Researcher: The surface this binder covers is a stretch of loops and an adjoining helix on a RING-type E3 ubiquitin transferase from Pithoviruses. The binder is a 68-residue helical miniprotein.

The target sequence is: MGKPKMDNPKEDVHFVCVKVGNRLRIRITSLTYSQEANCQFPRAIRKEGRRYTAPASDVTMSSGSNGKFFYRVRKANIKIIEETIKVSKIFEAGNQECVVCMEANYDVVIAPCGHYCMCSVCALTIQRTTGICPICRGGIETLVPRDKIQM

The starting binder is: MSIDDLFDALLETMKNSGPRDLVERYMDLIRFYLKQRKAGGMSKKQIKRFRKLAKKFFKRIQKYVKKQ

Modelled complex:
């Protein structure tokens, strides 16, 4: 017995928070939906640039009193996409202490070089002063908390 | 060059350098420190001295950044 006819395997709808004037609005980025219609999201989770997913079954189109369409989304099932930064290898400095202040444990990884050697306070200062890794002099594209790194 | 000689050179650098040279020298010192620390070549007294110097160096760098 073969499998039944396959439907489109897409299950999640993707969203982004953008700033329009002084307001934060949620737009769908998935191509089969209206990308101009607003999406109802709790205001507490809106942050410019933030991305989200929800199951397609929880997204419904509605009409507003002005005749424009908007999307309702089941609020309990909205997931915030944390940006996951990949590095090929993490290079720990050792002793768990920040090489700059020598007081705090290191807790951020430098992308793309992978050096794991600074606490977030010192790493931000180094980024703002030189923008390069103190270990290898590679450019700091981003600073990623250790727990957000996928290997 | 001994570890104490390097610390003396760092102190002289702090007296005589602008912010870019100061940061460059400090990055060299961090790499040297990590190498010596892995080799087990630093005493507890030397490690403590390095921590004090590192704090002064970093505070000096932060002051330059704030004045910009």
């Amino acid at each position: 017995m073969g499998k039944p006819k396959m439907d489109n395997p897409k299950e999640d709808v993707h969203f982004v928070c953008v700033k329009v004037g002084n307001r934060l609005r949620i737009r769908i980025t998935s191509l089969t939906y209206s990308q101009e219609a607003n999406c109802q999201f709790p205001r507490a989770i809106r942050k410019e640039g933030r991305r989200y997913t929800a199951p397609a079954s929880d997204v419904t189109m509605s009409s507003g009193s002005n005749g424009k369409f908007f999307y309702r989304v089941r609020k309990a099932n909205i997931k915030i996409i944390e940006e996951t930064i990949k590095v090929s290898k993490i290079f720990e400095a050792g002793n768990q202490e920040c090489v700059v202040c020598m007081e705090a444990n290191y807790d951020v990884v430098i992308a793309p070089c992978g050096h794991y050697c600074m606490c977030s306070v010192c790493a931000l200062t180094i980024q703002r002063t030189t923008g390069i890794c103190p270990i290898c002099r590679g450019g700091i594209e981003t600073l990623v908390p250790r727990d957000k790194i996928q290997m | 060059m001994s570890i104490d000689d390097l610390f003396d050179a760092l102190l002289e650098t702090m007296k005589n350098s602008g912010p870019r040279d100061l940061v460059e020298r400090y990055m060299d010192l961090i790499r040297f420190y990590l190498k010596q620390r892995k080799a087990g070549g630093m005493s507890k007294k030397q490690i403590k001295r390095f921590r004090k110097l590192a704090k002064k160096f970093f505070k000096r760098i932060q002051k330059y950044v704030k004045k910009q």

Modeller: Binder helices 2 and 3 lie across target loop residues such as V99, M102 and P134 and reach the helix bearing T125 and T129. All structures and binding effects here come from computation, not measurement.

Researcher: Each step alters the working design, the best so far. Binder R51, in helix 3, forms a salt bridge with target E97, hydrogen-bonds to the M102 backbone and packs against M102. Any binding benefit from R51K?

Modeller: No predicted benefit, no harm, so R51 stays. Lysine loses the hydrogen bond but keeps the salt bridge and packing, and binder A54 now meets M102. A long, positive side chain seems sufficient.

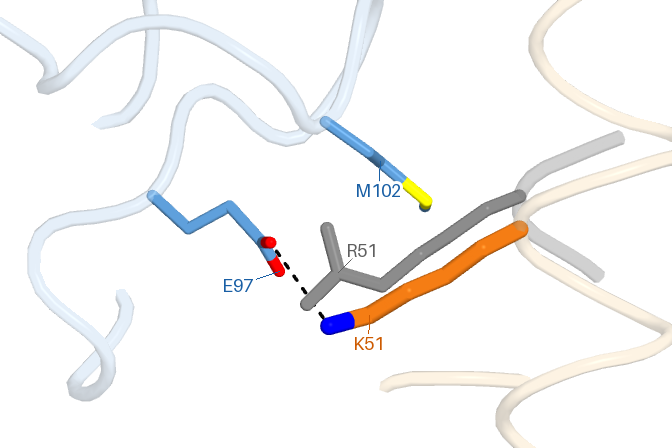
R51K beside target E97 and M102, with the old side chain gray, the new one orange and target residues blue. Dashes in these pictures mark polar contacts in a single prediction; the discussion ignores those that don't recur across predictions.

Researcher: Binder L34, in helix 2, rests against target V99. I propose that L34A would impair recognition of the target. True?

Modeller: True, predicted recognition is impaired, and we keep leucine. The variant has no reliable pose. Alanine is probably too short to cover this hydrophobic patch.

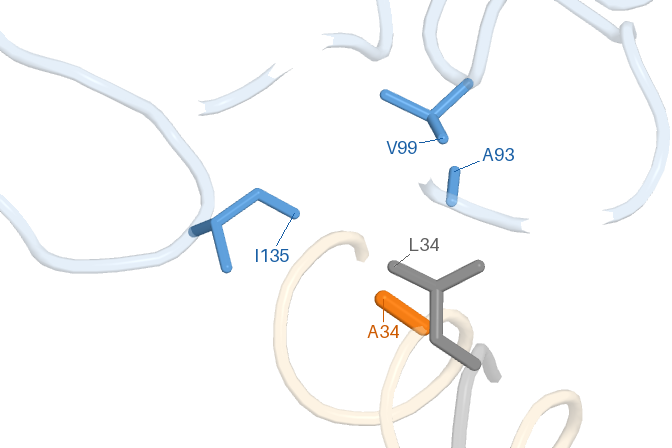
L34A with target A93, V99 and I135.

Researcher: Binder I61, in helix 3, only grazes target T129. What consequence does I61H have for binding?

Modeller: Predicted binding becomes weaker, so I61 remains. No dependable pose emerges, and so faint an original contact does not explain why. A polar ring may fit poorly between binder and target.

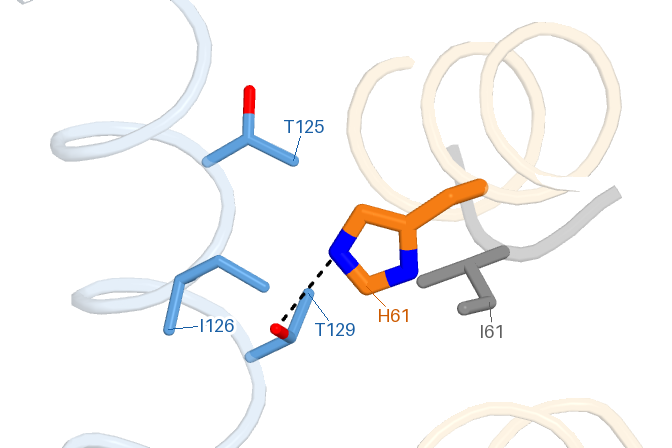
I61H near target T125, I126 and T129.

Researcher: Back to binder L34 and its contact with target V99. Does the L34V variant hold on more tightly?

Modeller: Seemingly not; its modelled grip stays similar, and L34 is retained. Valine packs against target I135 instead. Unlike alanine, it apparently has enough bulk to reach a hydrophobic partner.

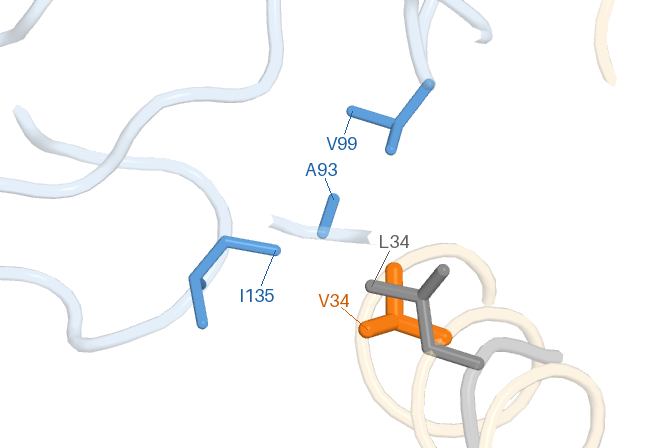
L34V with target A93, V99 and I135.

Researcher: Binder M27, in helix 2, nestles against target T130, I132 and P134. How does M27K look for binding?

Modeller: Poor; predicted binding deteriorates, and methionine stays. The variant cannot be placed with confidence. Lysine is similarly long and flexible, but burying its charge in this largely nonpolar spot is likely costly.

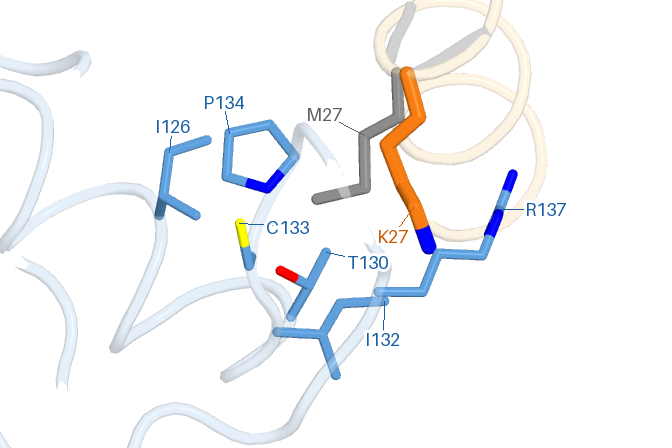
M27K, laid onto the earlier design's pose, with target I126, T130, I132, C133, P134 and R137.

Researcher: Binder L11, in helix 1, has no consistent contact with the target. Does the L11I variant bind more tightly than the working design?

Modeller: Yes, it is predicted to bind more tightly, and becomes the working design. I11 makes no steady target contact either. Elsewhere, binder I30 gains packing on target V100 and binder R31 on target P134 and R137, while binder E24 loses its salt bridge to R137. The effect looks indirect, perhaps through altered packing among the binder's helices.

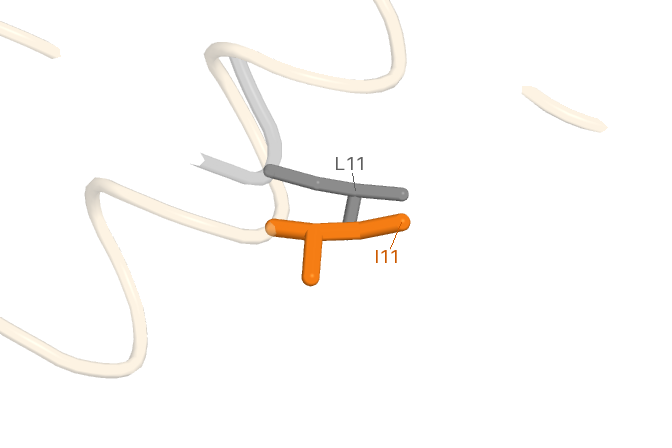
L11I, with no target residue close enough to be drawn.

Researcher: Binder R31, in helix 2, now lies against target P134 and R137, although R137 is also positive. Any binding benefit from R31K?

Modeller: None. It's a predicted liability, so we keep arginine. Lysine merely brushes target I135. The charge is unchanged, which suggests that arginine's reach and broad, flat tip are what suit this loop.

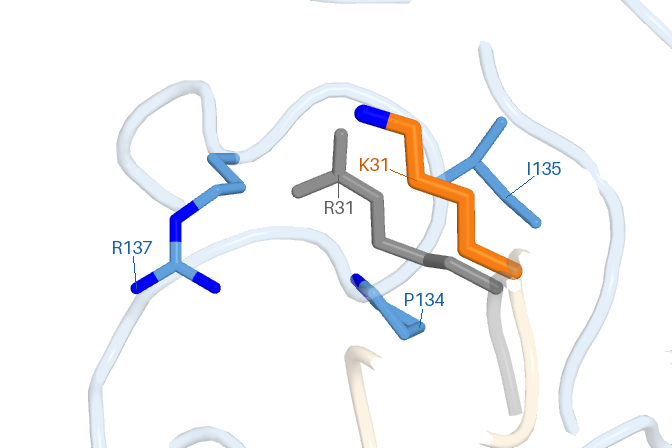
R31K with target P134, I135 and R137.

Researcher: Binder R37, in helix 2, lightly touches target N95 and E97. Suppose I say R37S would impair recognition. True?

Modeller: Not true; predicted recognition stays steady, and without a gain R37 stays too. Serine makes no lasting target contact. Binder K55 moves from target E103 to M102, and binder M27 loses target T130 and I132. Arginine's light contacts apparently contribute little in this design.

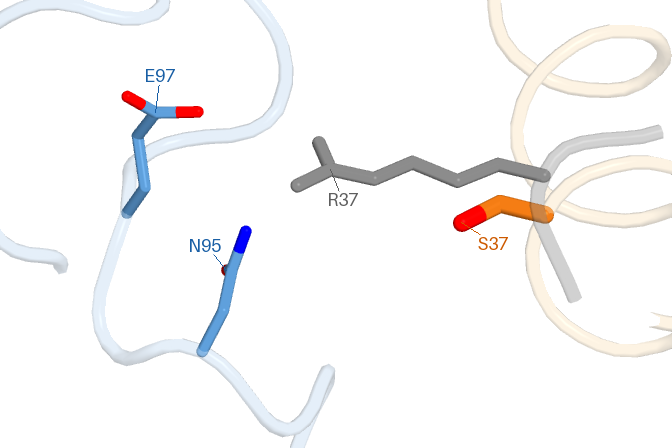
R37S near target N95 and E97.

Researcher: Binder R51 still pairs with target E97 and both hydrogen-bonds to and packs against M102. What does R51F do to binding?

Modeller: Predicted binding becomes much weaker, and the change is dropped. No trustworthy pose remains. Phenylalanine cannot form the salt bridge that lysine preserved, and its rigid ring may also fit badly.

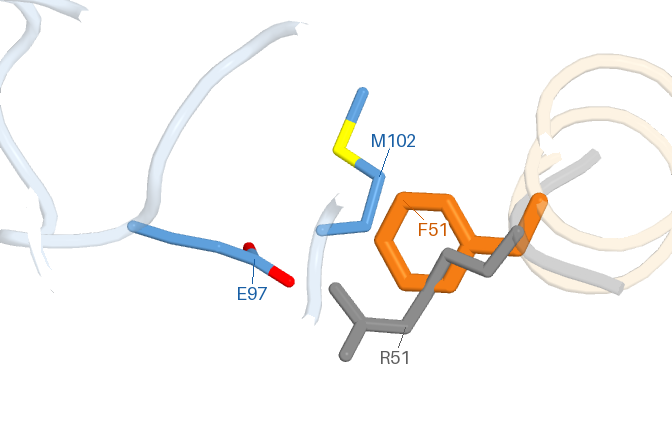
R51F beside target E97 and M102.

Researcher: Binder V23, in helix 2, sits against target T129 and T130. Does the V23G variant hold the target more tightly?

Modeller: Seemingly not; its modelled grip loosens sharply, so valine stays. The pose becomes uncertain. Glycine leaves no side chain to meet the threonines, and its flexibility may destabilize the helix.

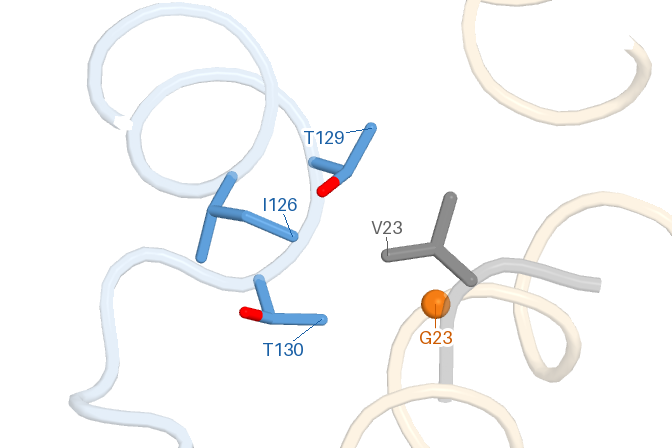
V23G with target I126, T129 and T130.

Researcher: Now V23G and M27K together. Binder V23 touches target T129 and T130, while binder M27 touches target I126, T130, I132 and P134. How does the pair look?

Modeller: Very poor; predicted binding deteriorates greatly, with no reliable pose, and neither change is kept. Each was harmful alone, and together they presumably strip neighboring helical turns of their nonpolar packing.

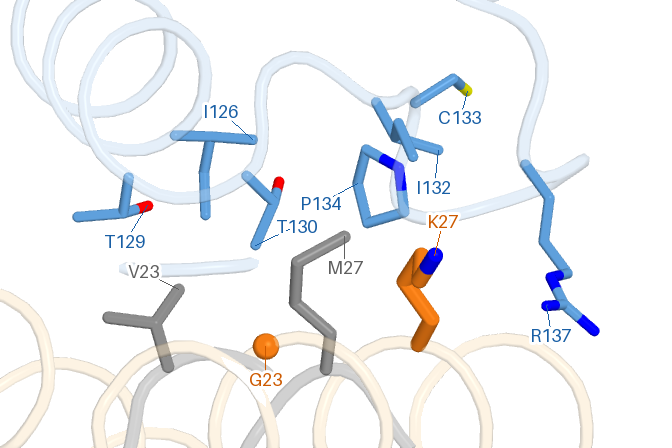
V23G and M27K with target I126, T129, T130, I132, C133, P134 and R137.

Researcher: Next, R51L with I61V. Binder R51 engages target E97 and M102, and binder I61 just skims target T125. Does this variant bind more tightly than the working design?

Modeller: No, less tightly in the prediction, so both are set aside. L51 still packs on M102 but has neither salt bridge nor hydrogen bond, while V61 packs on T125. Binder R37 gains a hydrogen bond to the target A93 backbone, but binder R31, K55 and F58 lose packing on target P134, E103 and V100, respectively. The missing charge at 51 would fit the lysine and phenylalanine results, though this step cannot separate the two changes.

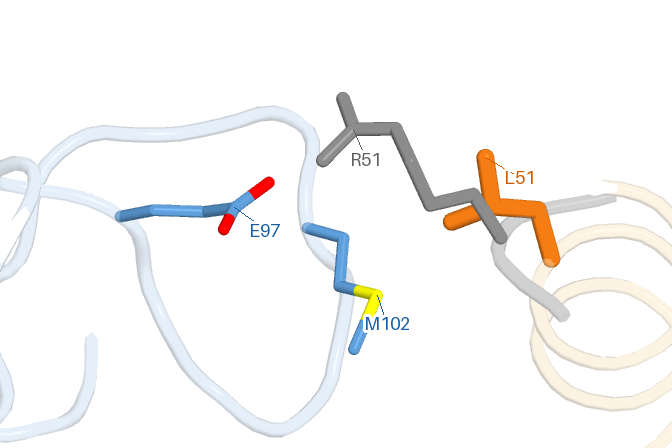
R51L beside target E97 and M102.

Researcher: In helix 3, binder F50 packs against target M102 and binder V65 against target T125. Any binding benefit from F50M with V65L?

Modeller: Yes, a predicted benefit, and both join the working design. M50 keeps the M102 contact, while L65 reaches target R128 as well as T125. Binder F58 shifts from target V100 to V121, binder F57 takes up V100, and binder Q62 hydrogen-bonds to T125. Helix 3 may sit better along the target helix, but neither change can be credited alone.

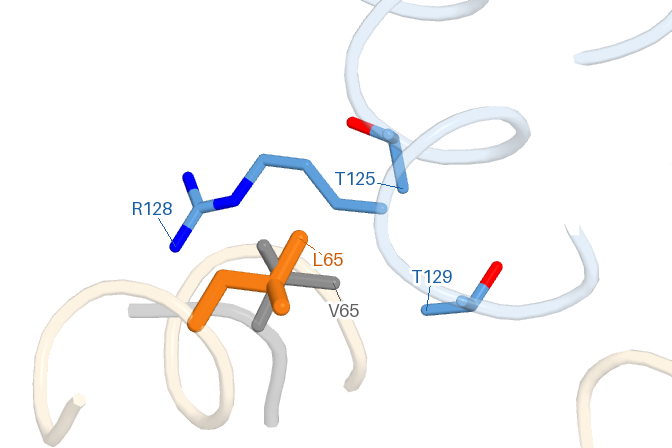
V65L with target T125, R128 and T129.

Researcher: That leaves binder M50 against target M102. My claim is that M50Y would impair recognition. True?

Modeller: Not true; predicted recognition improves, and Y50 is carried forward. Tyrosine keeps the M102 packing and hydrogen-bonds to the target V99 backbone. Binder R37 gains backbone hydrogen bonds to target A93 and G94, and binder M27 packs on target I126, although binder R31 and A54 lose packing on target P134 and M102, respectively. The likely advantage is a hydroxyl, which both phenylalanine and methionine lack.

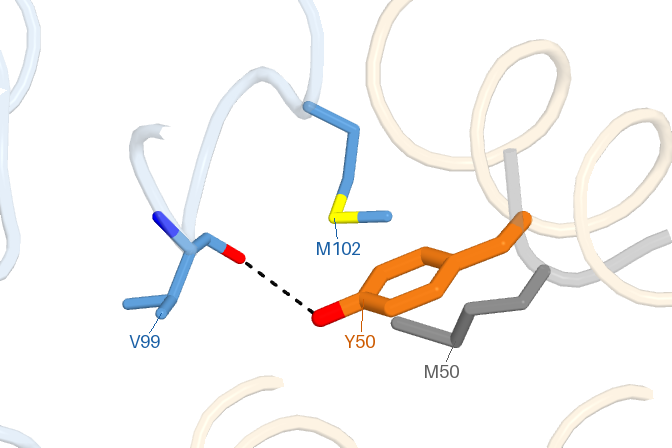
M50Y with target V99 and M102.

Researcher: In helix 2, binder L34 leans on target V99, while binder K38 has no steady target contact. What follows for binding from L34I with K38F?

Modeller: Predicted binding becomes far weaker, so neither is adopted. There is no convincing pose to explain it. Since valine was tolerated at 34, isoleucine's branching is not an obvious cause. Replacing a charge with an aromatic ring at 38 could matter, but neither change is isolated.

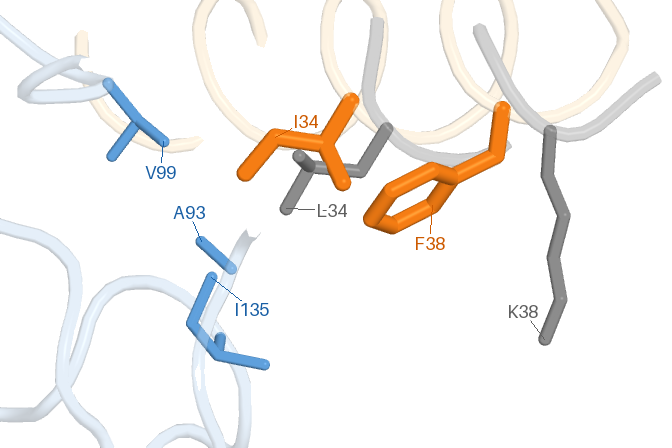
L34I and K38F, laid onto the earlier design's pose, with target A93, V99 and I135.

Researcher: Binder L65, near the end of helix 3, now packs against target T125, R128 and T129. Does the L65W variant hold on more tightly?

Modeller: Seemingly not; its modelled grip loosens, and leucine stays. Tryptophan packs on T129 and hydrogen-bonds to its backbone, but the pose shifts. Binder M27, R31 and L34 find new contacts with target R137, I135 and A93, respectively. Meanwhile binder Y26 loses its hydrogen bond and packing with target V100, and M27 loses target I126. The large ring probably fits only by displacing the binder.

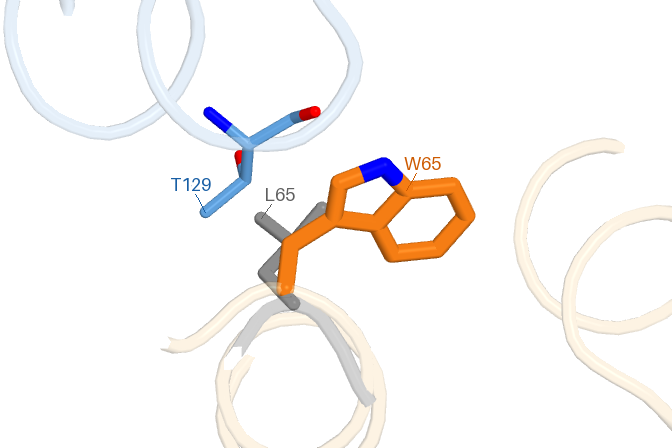
L65W near target T129, with the old binder laid onto the new pose.

Researcher: Which design comes out best overall?

Modeller: The one carrying L11I, F50Y and V65L. Its predicted binding is far better than the starting design's, and its modelled interface is confident.

Its sequence is: MSIDDLFDALIETMKNSGPRDLVERYMDLIRFYLKQRKAGGMSKKQIKRYRKLAKKFFKRIQKYLKKQ

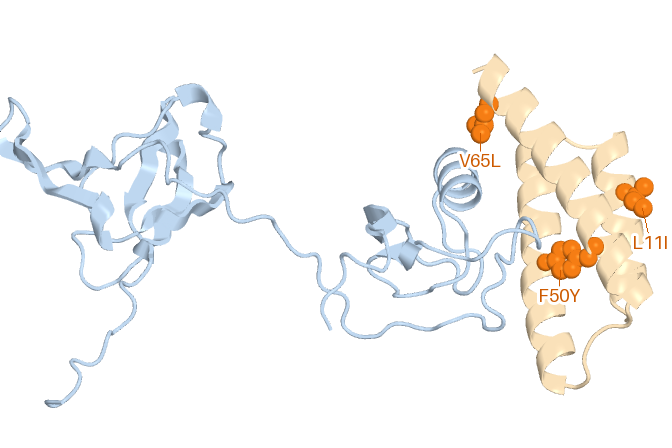
The final complex, with the target pale blue, the binder pale orange and side chains that differ from the start as orange spheres.

Researcher: So what does this target want from a binder?

Modeller: The predictions favor nonpolar packing supported by well-placed polar groups. On binder helix 2, that means valine at 23 against target T129 and T130, uncharged methionine at 27 among target I126, I132 and P134, and leucine or valine at 34 near target V99 and I135. Arginine at 31 is preferred to lysine. Binder Y26 and I30 also cover target V100, though neither was varied.

On helix 3, they favor tyrosine at 50, reaching target M102 and the V99 backbone, and a long, positive side chain at 51 for target E97. Binder F58, I61, Q62 and L65 line the target helix, with moderate hydrophobic bulk suiting 65. Away from the interface, isoleucine is favored at 11.

The changes to avoid, by these predictions, are glycine at 23, lysine at 27, alanine at 34, phenylalanine at 51, histidine at 61 and tryptophan at 65, along with the pairs R51L with I61V and L34I with K38F.